User: The target is a bacterial DUF4926 domain-containing protein.

Target sequence: MNTECSQSSHFALCLNNEGYKASLEIGKLYRVIADEQATTHGLIRIVDESGEDYAFSVDRFYPIQLPQTIEAVLLTAS

Starting antibody Fv: VH: QVQLVQSGAEVKKPGASVKVSCKASGYTSDIIFINWVRQAPGQGLEWMGEIFSLLDVTYYDEKFQGRVTMTRDTSISTAYMELSRLRSDDTAVYYCARLILENGILKDYWGQGTTVTVSS VL: DIQMTQSPSFLSASVGDRVTITCRASQSIIIYLAWYQQKPEKAPKRLIYKATSLDSGVPSRFSGSGSGTEFTLTISSLQPEDFATYYCQQLYSLPHTFGQGTKLEIK

The predicted pose of the binder on its target:
Amino acid sequence: MNTECSQSSHFALCLNNEGYKASLEIGKLYRVIADEQATTHGLIRIVDESGEDYAFSVDRFYPIQLPQTIEAVLLTAS
Amino acid sequence: QVQLVQSGAEVKKPGASVKVSCKASGYTSDIIFINWVRQAPGQGLEWMGEIFSLLDVTYYDEKFQGRVTMTRDTSISTAYMELSRLRSDDTAVYYCARLILENGILKDYWGQGTTVTVSS
Amino acid sequence: DIQMTQSPSFLSASVGDRVTITCRASQSIIIYLAWYQQKPEKAPKRLIYKATSLDSGVPSRFSGSGSGTEFTLTISSLQPEDFATYYCQQLYSLPHTFGQGTKLEIK
């Protein structure tokens, strides 16, 4: 079991949606799912517009850190 | 072309406050981040904080927490950084920098800098 | 906080030389690194973003490489106008820390 040392972003800004225009919108924030295997292969796991998570190239995204109170609201919103 | 123009040099006494403005001219509709960076004489660059424009969320480096306020007025395309309870080691050039989303790239624009001198 | 360490702190080279500056992160920042050039009494100018991408208007003699914890800025043939101080910055996590800088002097 990993003891959590997670200071990683929970959100990322989409910069590039080429090939995924139904799944990703440029300029929109997406929730990030922690995935160490994806990270080691230059990928980032994102909950896309479908509501499912997929791994995308990290170069499509800019990582965003938010104040914890705002993150809590966004993570529970629906 | 986007240009950032900052307010003029300031001389302050310890304990005072300073408010630096940073006005954007040109096209500014996709501003994503507004950053403030300072540089003490002969020293390197020091990141102070940012405004994340999409959510109007501000983060301050812990070093400045409680003394700095970063705001903006979108109607005049101007950002502000106010630093209170000034000390002599706050003497520095203060830069604003903006990241604007243009064609899938966060393009980087810097103001000319504002010299703030804090001395008794 | 992620510490960014540049080496060397000072570098002296001749026009036409190949120059390499290294930036090391205290933990992985993936590709989220930028390189800046700063001339005396001027604002920094971004040269490279996302570790390897050349900013528009930046001469092709500048290039960036690396990922994870180790990054390199290379000037393939040094020109007189390249006299400046160079900084790396990580943009992976807050606060977005800068390296301490590398001052490049032309012989």

Advisor: All structures and binding outcomes here are computed predictions, not assay measurements.

User: With each chain numbered sequentially, round 1 changes light L to W at position 91, Y to I at 92 and L to E at 94. Would this variant outcompete the starting parent?

Advisor: Plausibly not; they are predicted to be evenly matched. Light W91 keeps target Y62 and adds P63, but light E94 loses the backbone hydrogen bond to target Q65. Light 92 stays peripheral. Gains and losses may cancel, and the parent stays.

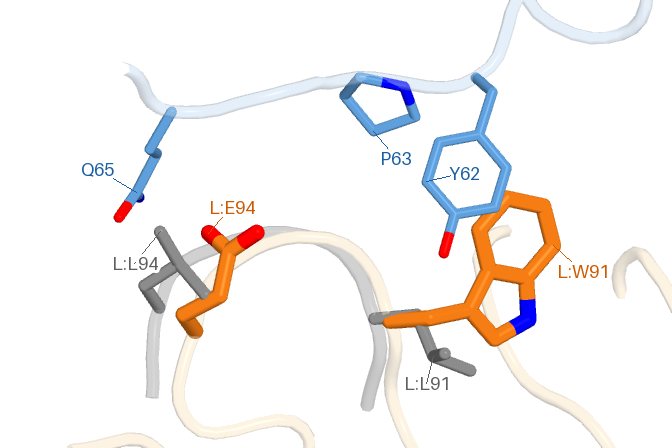
Light L to W at 91 and L to E at 94, with old side chains gray, new ones orange, and target Y62, P63 and Q65 blue. Throughout, dashed lines are the polar contacts of just the one model drawn; the text counts only contacts that most of the models share.

User: Round 2 changes heavy F to I at position 52, light I to T at 31 and light S to D at 93. Does it bind less well?

Advisor: Yes, it is predicted to bind less well. In the parent, heavy F52 lies against target L29, I64 and L66, and light I31 against target V58 and D59. Smaller replacements may cover these poorly, but there is no reliable pose to check.

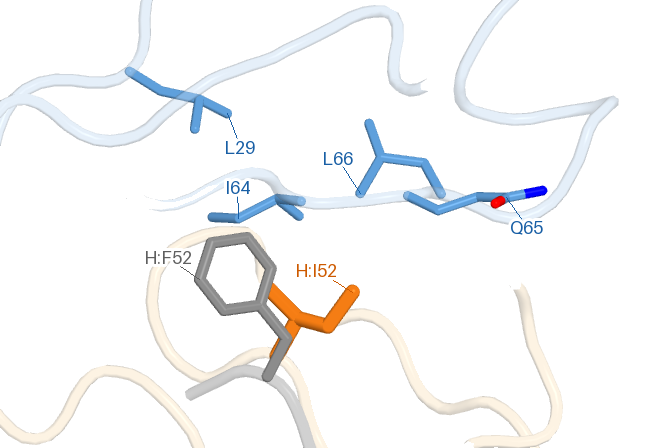
Heavy F to I at 52, with target L29, I64 and L66.

User: Would heavy F to L at position 33, L to M at 99 and L to Y at 106 strengthen the grip?

Advisor: No, the predicted grip is far weaker. All three original residues meet target Y62, heavy L99 only lightly. Reshaping them together may spoil the fit around that ring, though the variant's placement is uncertain.

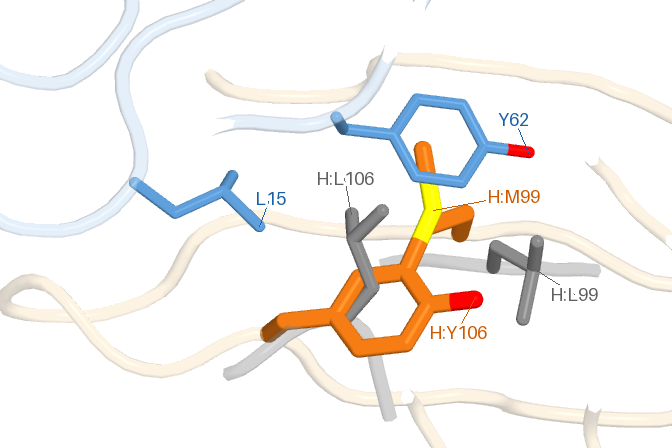
Heavy L to Y at 106 and L to M at 99, with target L15 and Y62.

User: Say what heavy L to I at position 101, light Y to L at 32 and light S to M at 93 do to the interaction.

Advisor: Nothing notable; the modelled interaction holds. The pose shifts, and heavy I101 settles against target L13, L15 and I26. That may offset losing light Y32's hydrogen bonds to the backbone of target V58 and F61, along with nearby packing by light I30 and I31. The parent is kept.

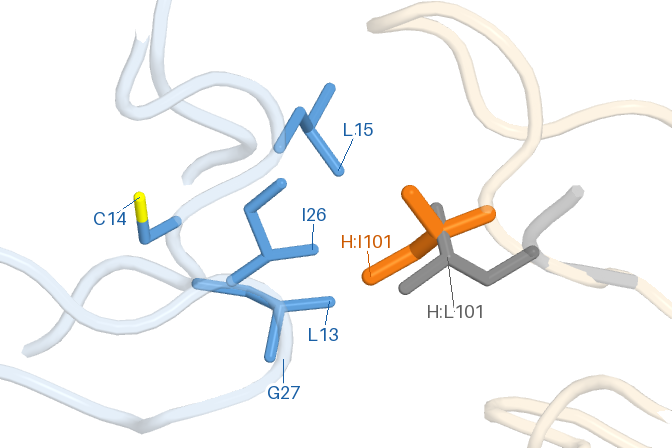
Heavy L to I at 101, with target L13, L15 and I26.

User: Is light I to L at position 31 likely to make the binder stickier?

Advisor: No, predicted binding is unchanged. The similar-sized leucine keeps target V58 but drops D59, and light I30 leaves target V58. Meanwhile heavy L54 and L101 gain packing, perhaps compensating. The change is not kept.

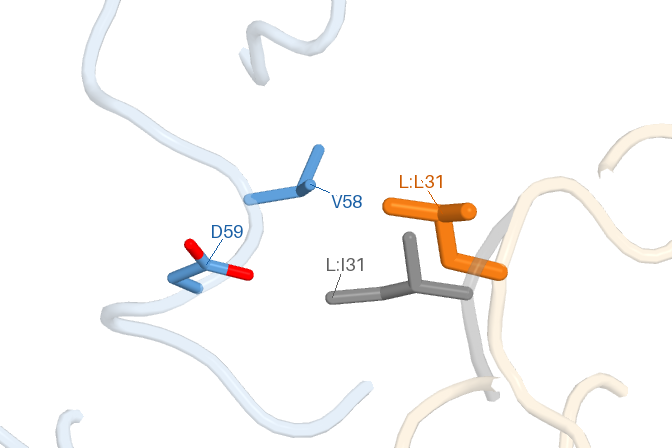
Light I to L at 31, with target V58 and D59.

User: Round 6 changes heavy F to Q at position 33, heavy L to F at 106 and light L to D at 94. Would it outcompete the parent?

Advisor: No, it is predicted to lose by a wide margin. No dependable pose emerges. Polar glutamine may poorly replace heavy F33 against target Y62 and I64, and a ring may crowd heavy L106's place by target L15. Light L94's packing against target Q65 is also at stake.

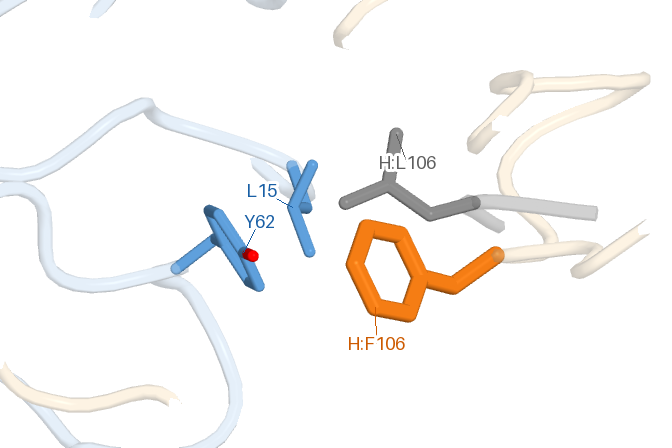
Heavy L to F at 106, with target L15 and Y62.

User: With heavy F to V at position 52, heavy L to I at 106 and light S to T at 93, does it bind less well?

Advisor: Yes, far less well in the prediction. Valine probably cannot span heavy F52's hydrophobic patch, and isoleucine branches differently from the leucine against target L15 and Y62. Without a trustworthy pose, both explanations are inferences.

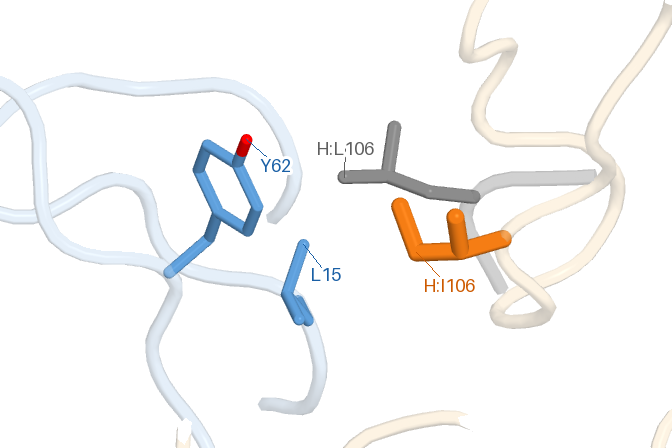
Heavy L to I at 106, with target L15 and Y62.

User: Would heavy I to V at position 31, heavy L to R at 54 and light S to R at 93 strengthen the grip?

Advisor: Yes, they strengthen predicted binding. Heavy L54 only grazes target L13 and G27, whereas arginine, a long hydrogen-bond donor, bonds to G27's backbone. Light R93 brushes target Q7 as well as Q65, and heavy 31 still makes no lasting contact. The new bond may help, but no change is tested alone. All three enter the new parent.

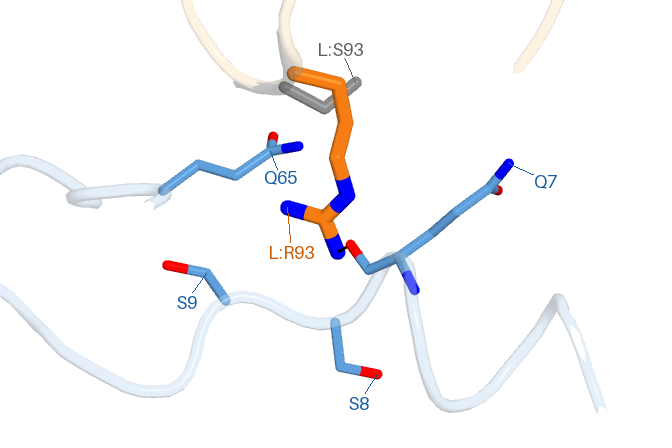
Light S to R at 93, with target Q7, S8, S9 and Q65.

User: Say what heavy F to L at position 52, heavy Y to L at 59 and light Y to K at 32 do in round 9.

Advisor: They greatly loosen the computed interaction. The pose is unresolved, but two contacting rings are gone: heavy F52 from the patch around target I64, and light Y32 from target P63. Flexible, charged lysine probably cannot reproduce tyrosine's combination of packing and hydrogen bonds.

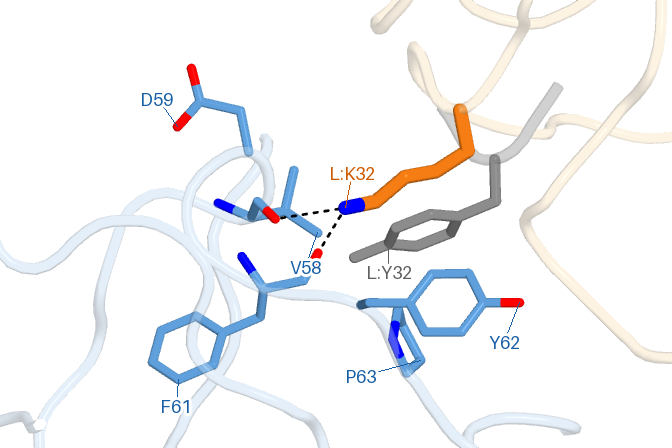
Light Y to K at 32, with target V58, F61 and P63.

User: Is heavy Y to L at position 59 alone likely to make it stickier?

Advisor: No, binding is expected to stay about level. Leucine reaches target P67, where tyrosine has no stable contact, while heavy I32 loses target L13. The parent stays. This tolerance suggests the previous round's loss owes more to its other two changes.

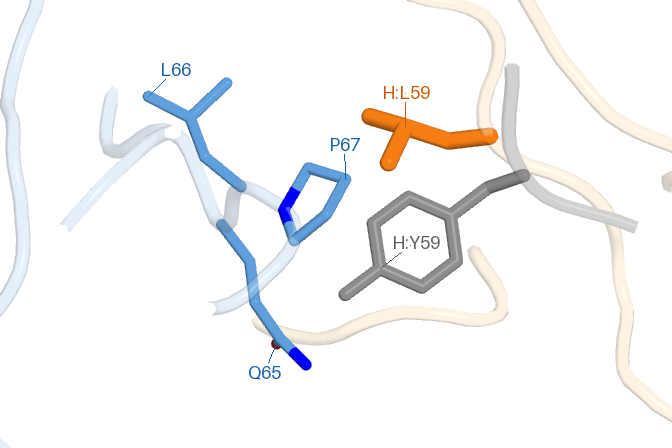
Heavy Y to L at 59, with target Q65, L66 and P67.

User: Would a variant with heavy F to K at position 52, heavy L to R at 101 and light Y to F at 32 outcompete the parent?

Advisor: No, it is predicted to lose heavily. It cannot be placed with confidence. Both heavy changes would bring charge near hydrophobic target residues such as L29 and L15, and light F32 lacks the hydroxyl for bonding to the target backbone.

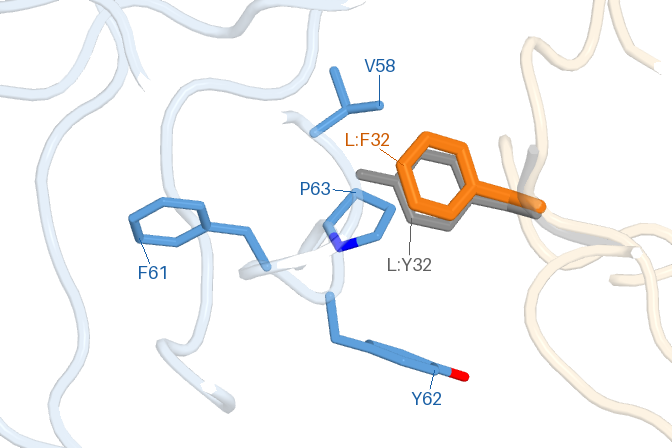
Light Y to F at 32, laid onto the parent's pose, with target V58, F61 and P63.

User: Round 12 changes light I to Q at position 30. Does it bind less well?

Advisor: Yes, modelled binding is weaker. Isoleucine rests against target V58, while glutamine only skims it and T39. A polar amide is probably a poorer partner for that valine.

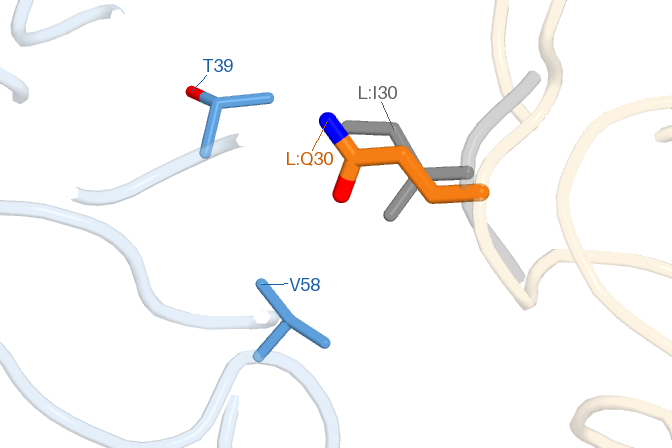
Light I to Q at 30, with target T39 and V58.

User: Would heavy F to S at position 52, light I to W at 30 and light L to H at 94 strengthen the grip?

Advisor: No, the predicted grip weakens sharply. With no credible pose, the cause is uncertain. Serine offers little to target L29, I64 and L66, while the light changes put rings where aliphatic side chains meet target V58 and Q65.

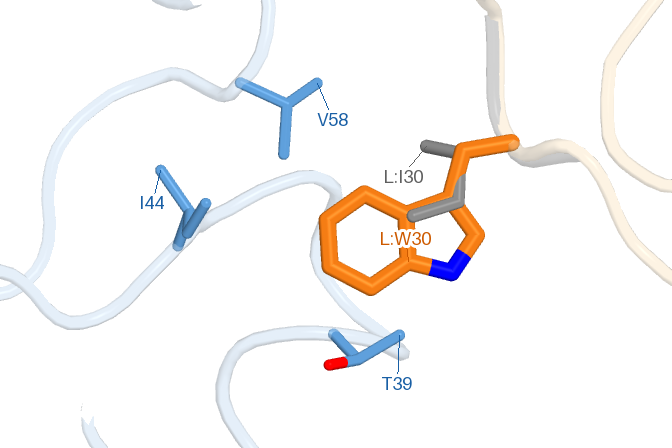
Light I to W at 30, with target T39, I44 and V58.

User: Say what light I to F at position 30 does to the interaction.

Advisor: It loosens the predicted interaction. The ring lies against target T39 instead of V58. Taken with the glutamine result, this suggests that compact shape matters as well as hydrophobicity. The lost contact cannot be the whole explanation, since rounds 4 and 5 lose it without net cost.

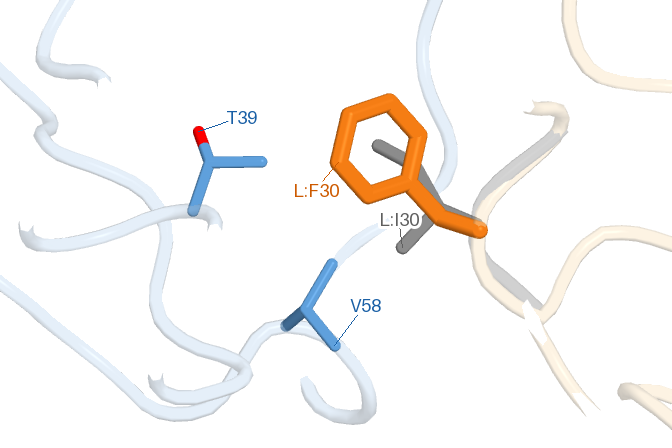
Light I to F at 30, with target T39 and V58.

User: Is heavy I to V at position 32 likely to make the binder stickier?

Advisor: Yes, it is predicted to be stickier. The smaller valine gives up target L13, but heavy V31 and F33 take up that residue, and heavy L101 gains target L15. Trimming may let the neighbours seat better, although heavy F52 loses target L66 and heavy V57 loses target I70. This becomes the parent.

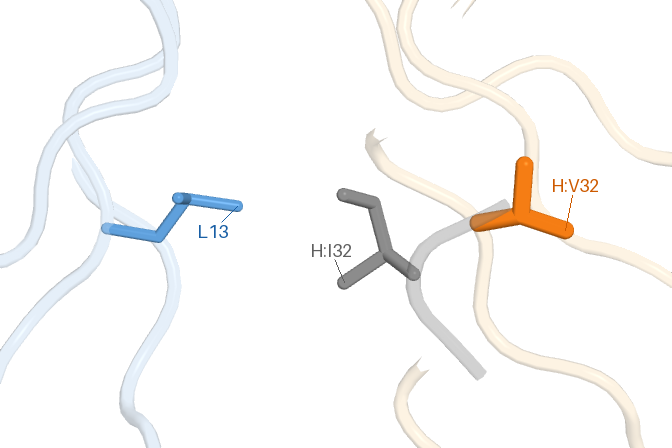
Heavy I to V at 32, with target L13.

User: Round 16 changes heavy R to L at position 54, heavy E to I at 102 and light L to E at 91. Would it outcompete the parent?

Advisor: Yes, the prediction is that it would. The restored heavy L54 trades the hydrogen bond to target G27 for packing against L29, so that bond appears dispensable. Light E91 sits against target Y62, which leucine only brushes in the parent. Heavy 102 has no persistent contact either way, so contacts cannot explain its role. All three carry forward, with no way to divide the credit.

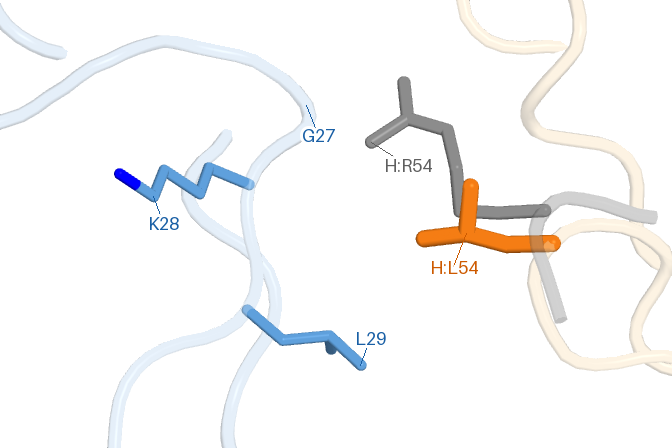
Heavy R to L at 54, with target G27, K28 and L29.

User: With heavy V to W at position 57, heavy L to K at 101 and light H to W at 96, does it bind less well?

Advisor: Yes, computed binding is far weaker. The pose is unreliable, but tryptophan may be too bulky where heavy V57 meets target P67 and I70, or where light H96 grazes target Y62. Lysine would also put charge near target L15 and I26.

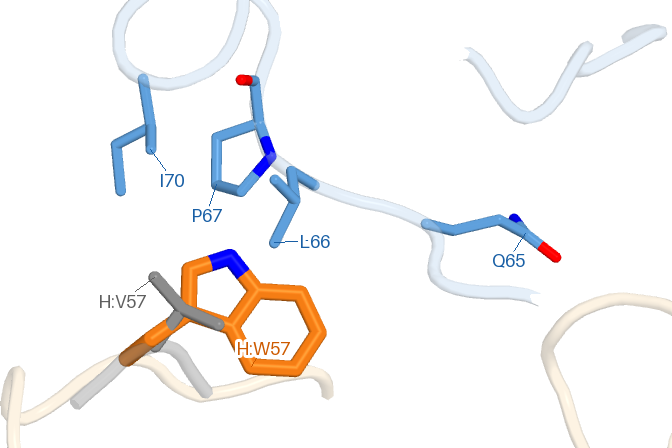
Heavy V to W at 57, laid onto the parent's pose, with target P67 and I70.

User: Would heavy F to R at position 33, heavy G to I at 104 and light Y to W at 32 strengthen the grip?

Advisor: No, the expected grip is much weaker. No convincing pose results. Arginine replaces a ring touching target L13, Y62 and I64, isoleucine adds bulk near target L15 and I26, and tryptophan lacks light Y32's hydroxyl. Any of these could contribute.

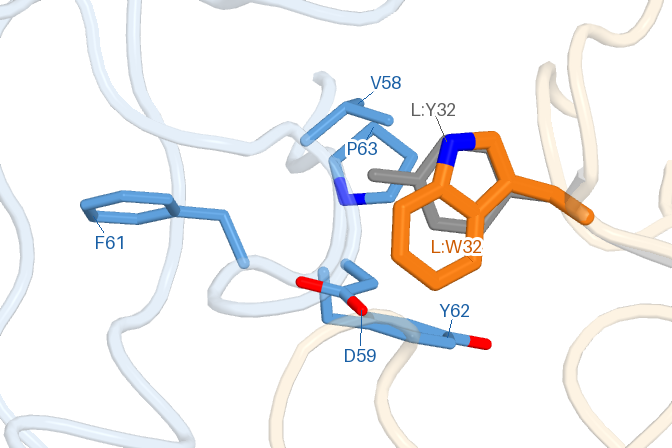
Light Y to W at 32, laid onto the parent's pose, with target V58, F61 and P63.

User: Which design is best overall, and what does this target want?

Advisor: The round 16 design is best, with a confident modelled interface and far better predicted binding than the start. It carries heavy I to V at positions 31 and 32, heavy E to I at 102, light L to E at 91 and light S to R at 93.

Final sequence: VH: QVQLVQSGAEVKKPGASVKVSCKASGYTSDVVFINWVRQAPGQGLEWMGEIFSLLDVTYYDEKFQGRVTMTRDTSISTAYMELSRLRSDDTAVYYCARLILINGILKDYWGQGTTVTVSS VL: DIQMTQSPSFLSASVGDRVTITCRASQSIIIYLAWYQQKPEKAPKRLIYKATSLDSGVPSRFSGSGSGTEFTLTISSLQPEDFATYYCQQEYRLPHTFGQGTKLEIK

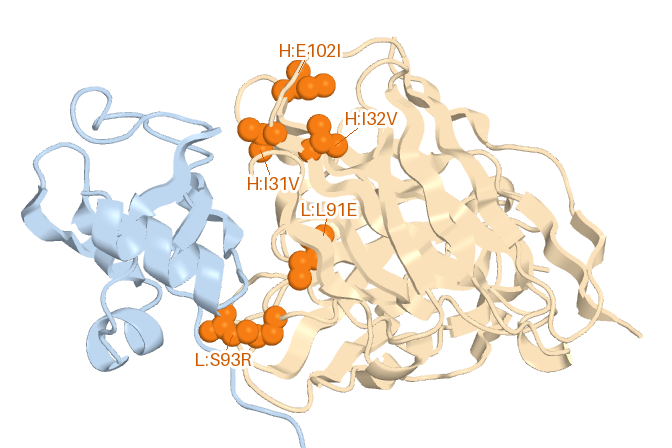
The final complex, with the target pale blue, the binder pale orange and side chains that differ from the start as orange spheres.

The predictions favor a closely fitted, largely hydrophobic surface. On the heavy chain, that means aromatic F33 against target L13, Y62 and I64, and F52 against target L29 and I64. Around them sit aliphatic heavy V31, L54, L55, V57 and L106, with valine preferred to isoleucine at heavy 32.

On the light chain, they favor compact, nonpolar I30 by target V58, with isoleucine or leucine at light 31. Light Y32 and K50 bond to the target backbone, light L94's backbone bonds to target Q65, and light E91, Y92 and R93 line target Y62, P63 and Q65.

They disfavor glutamine or phenylalanine at light 30. Every variant replacing heavy F33, F52 or L106 also loses predicted binding, so these look best preserved, although none is changed in isolation.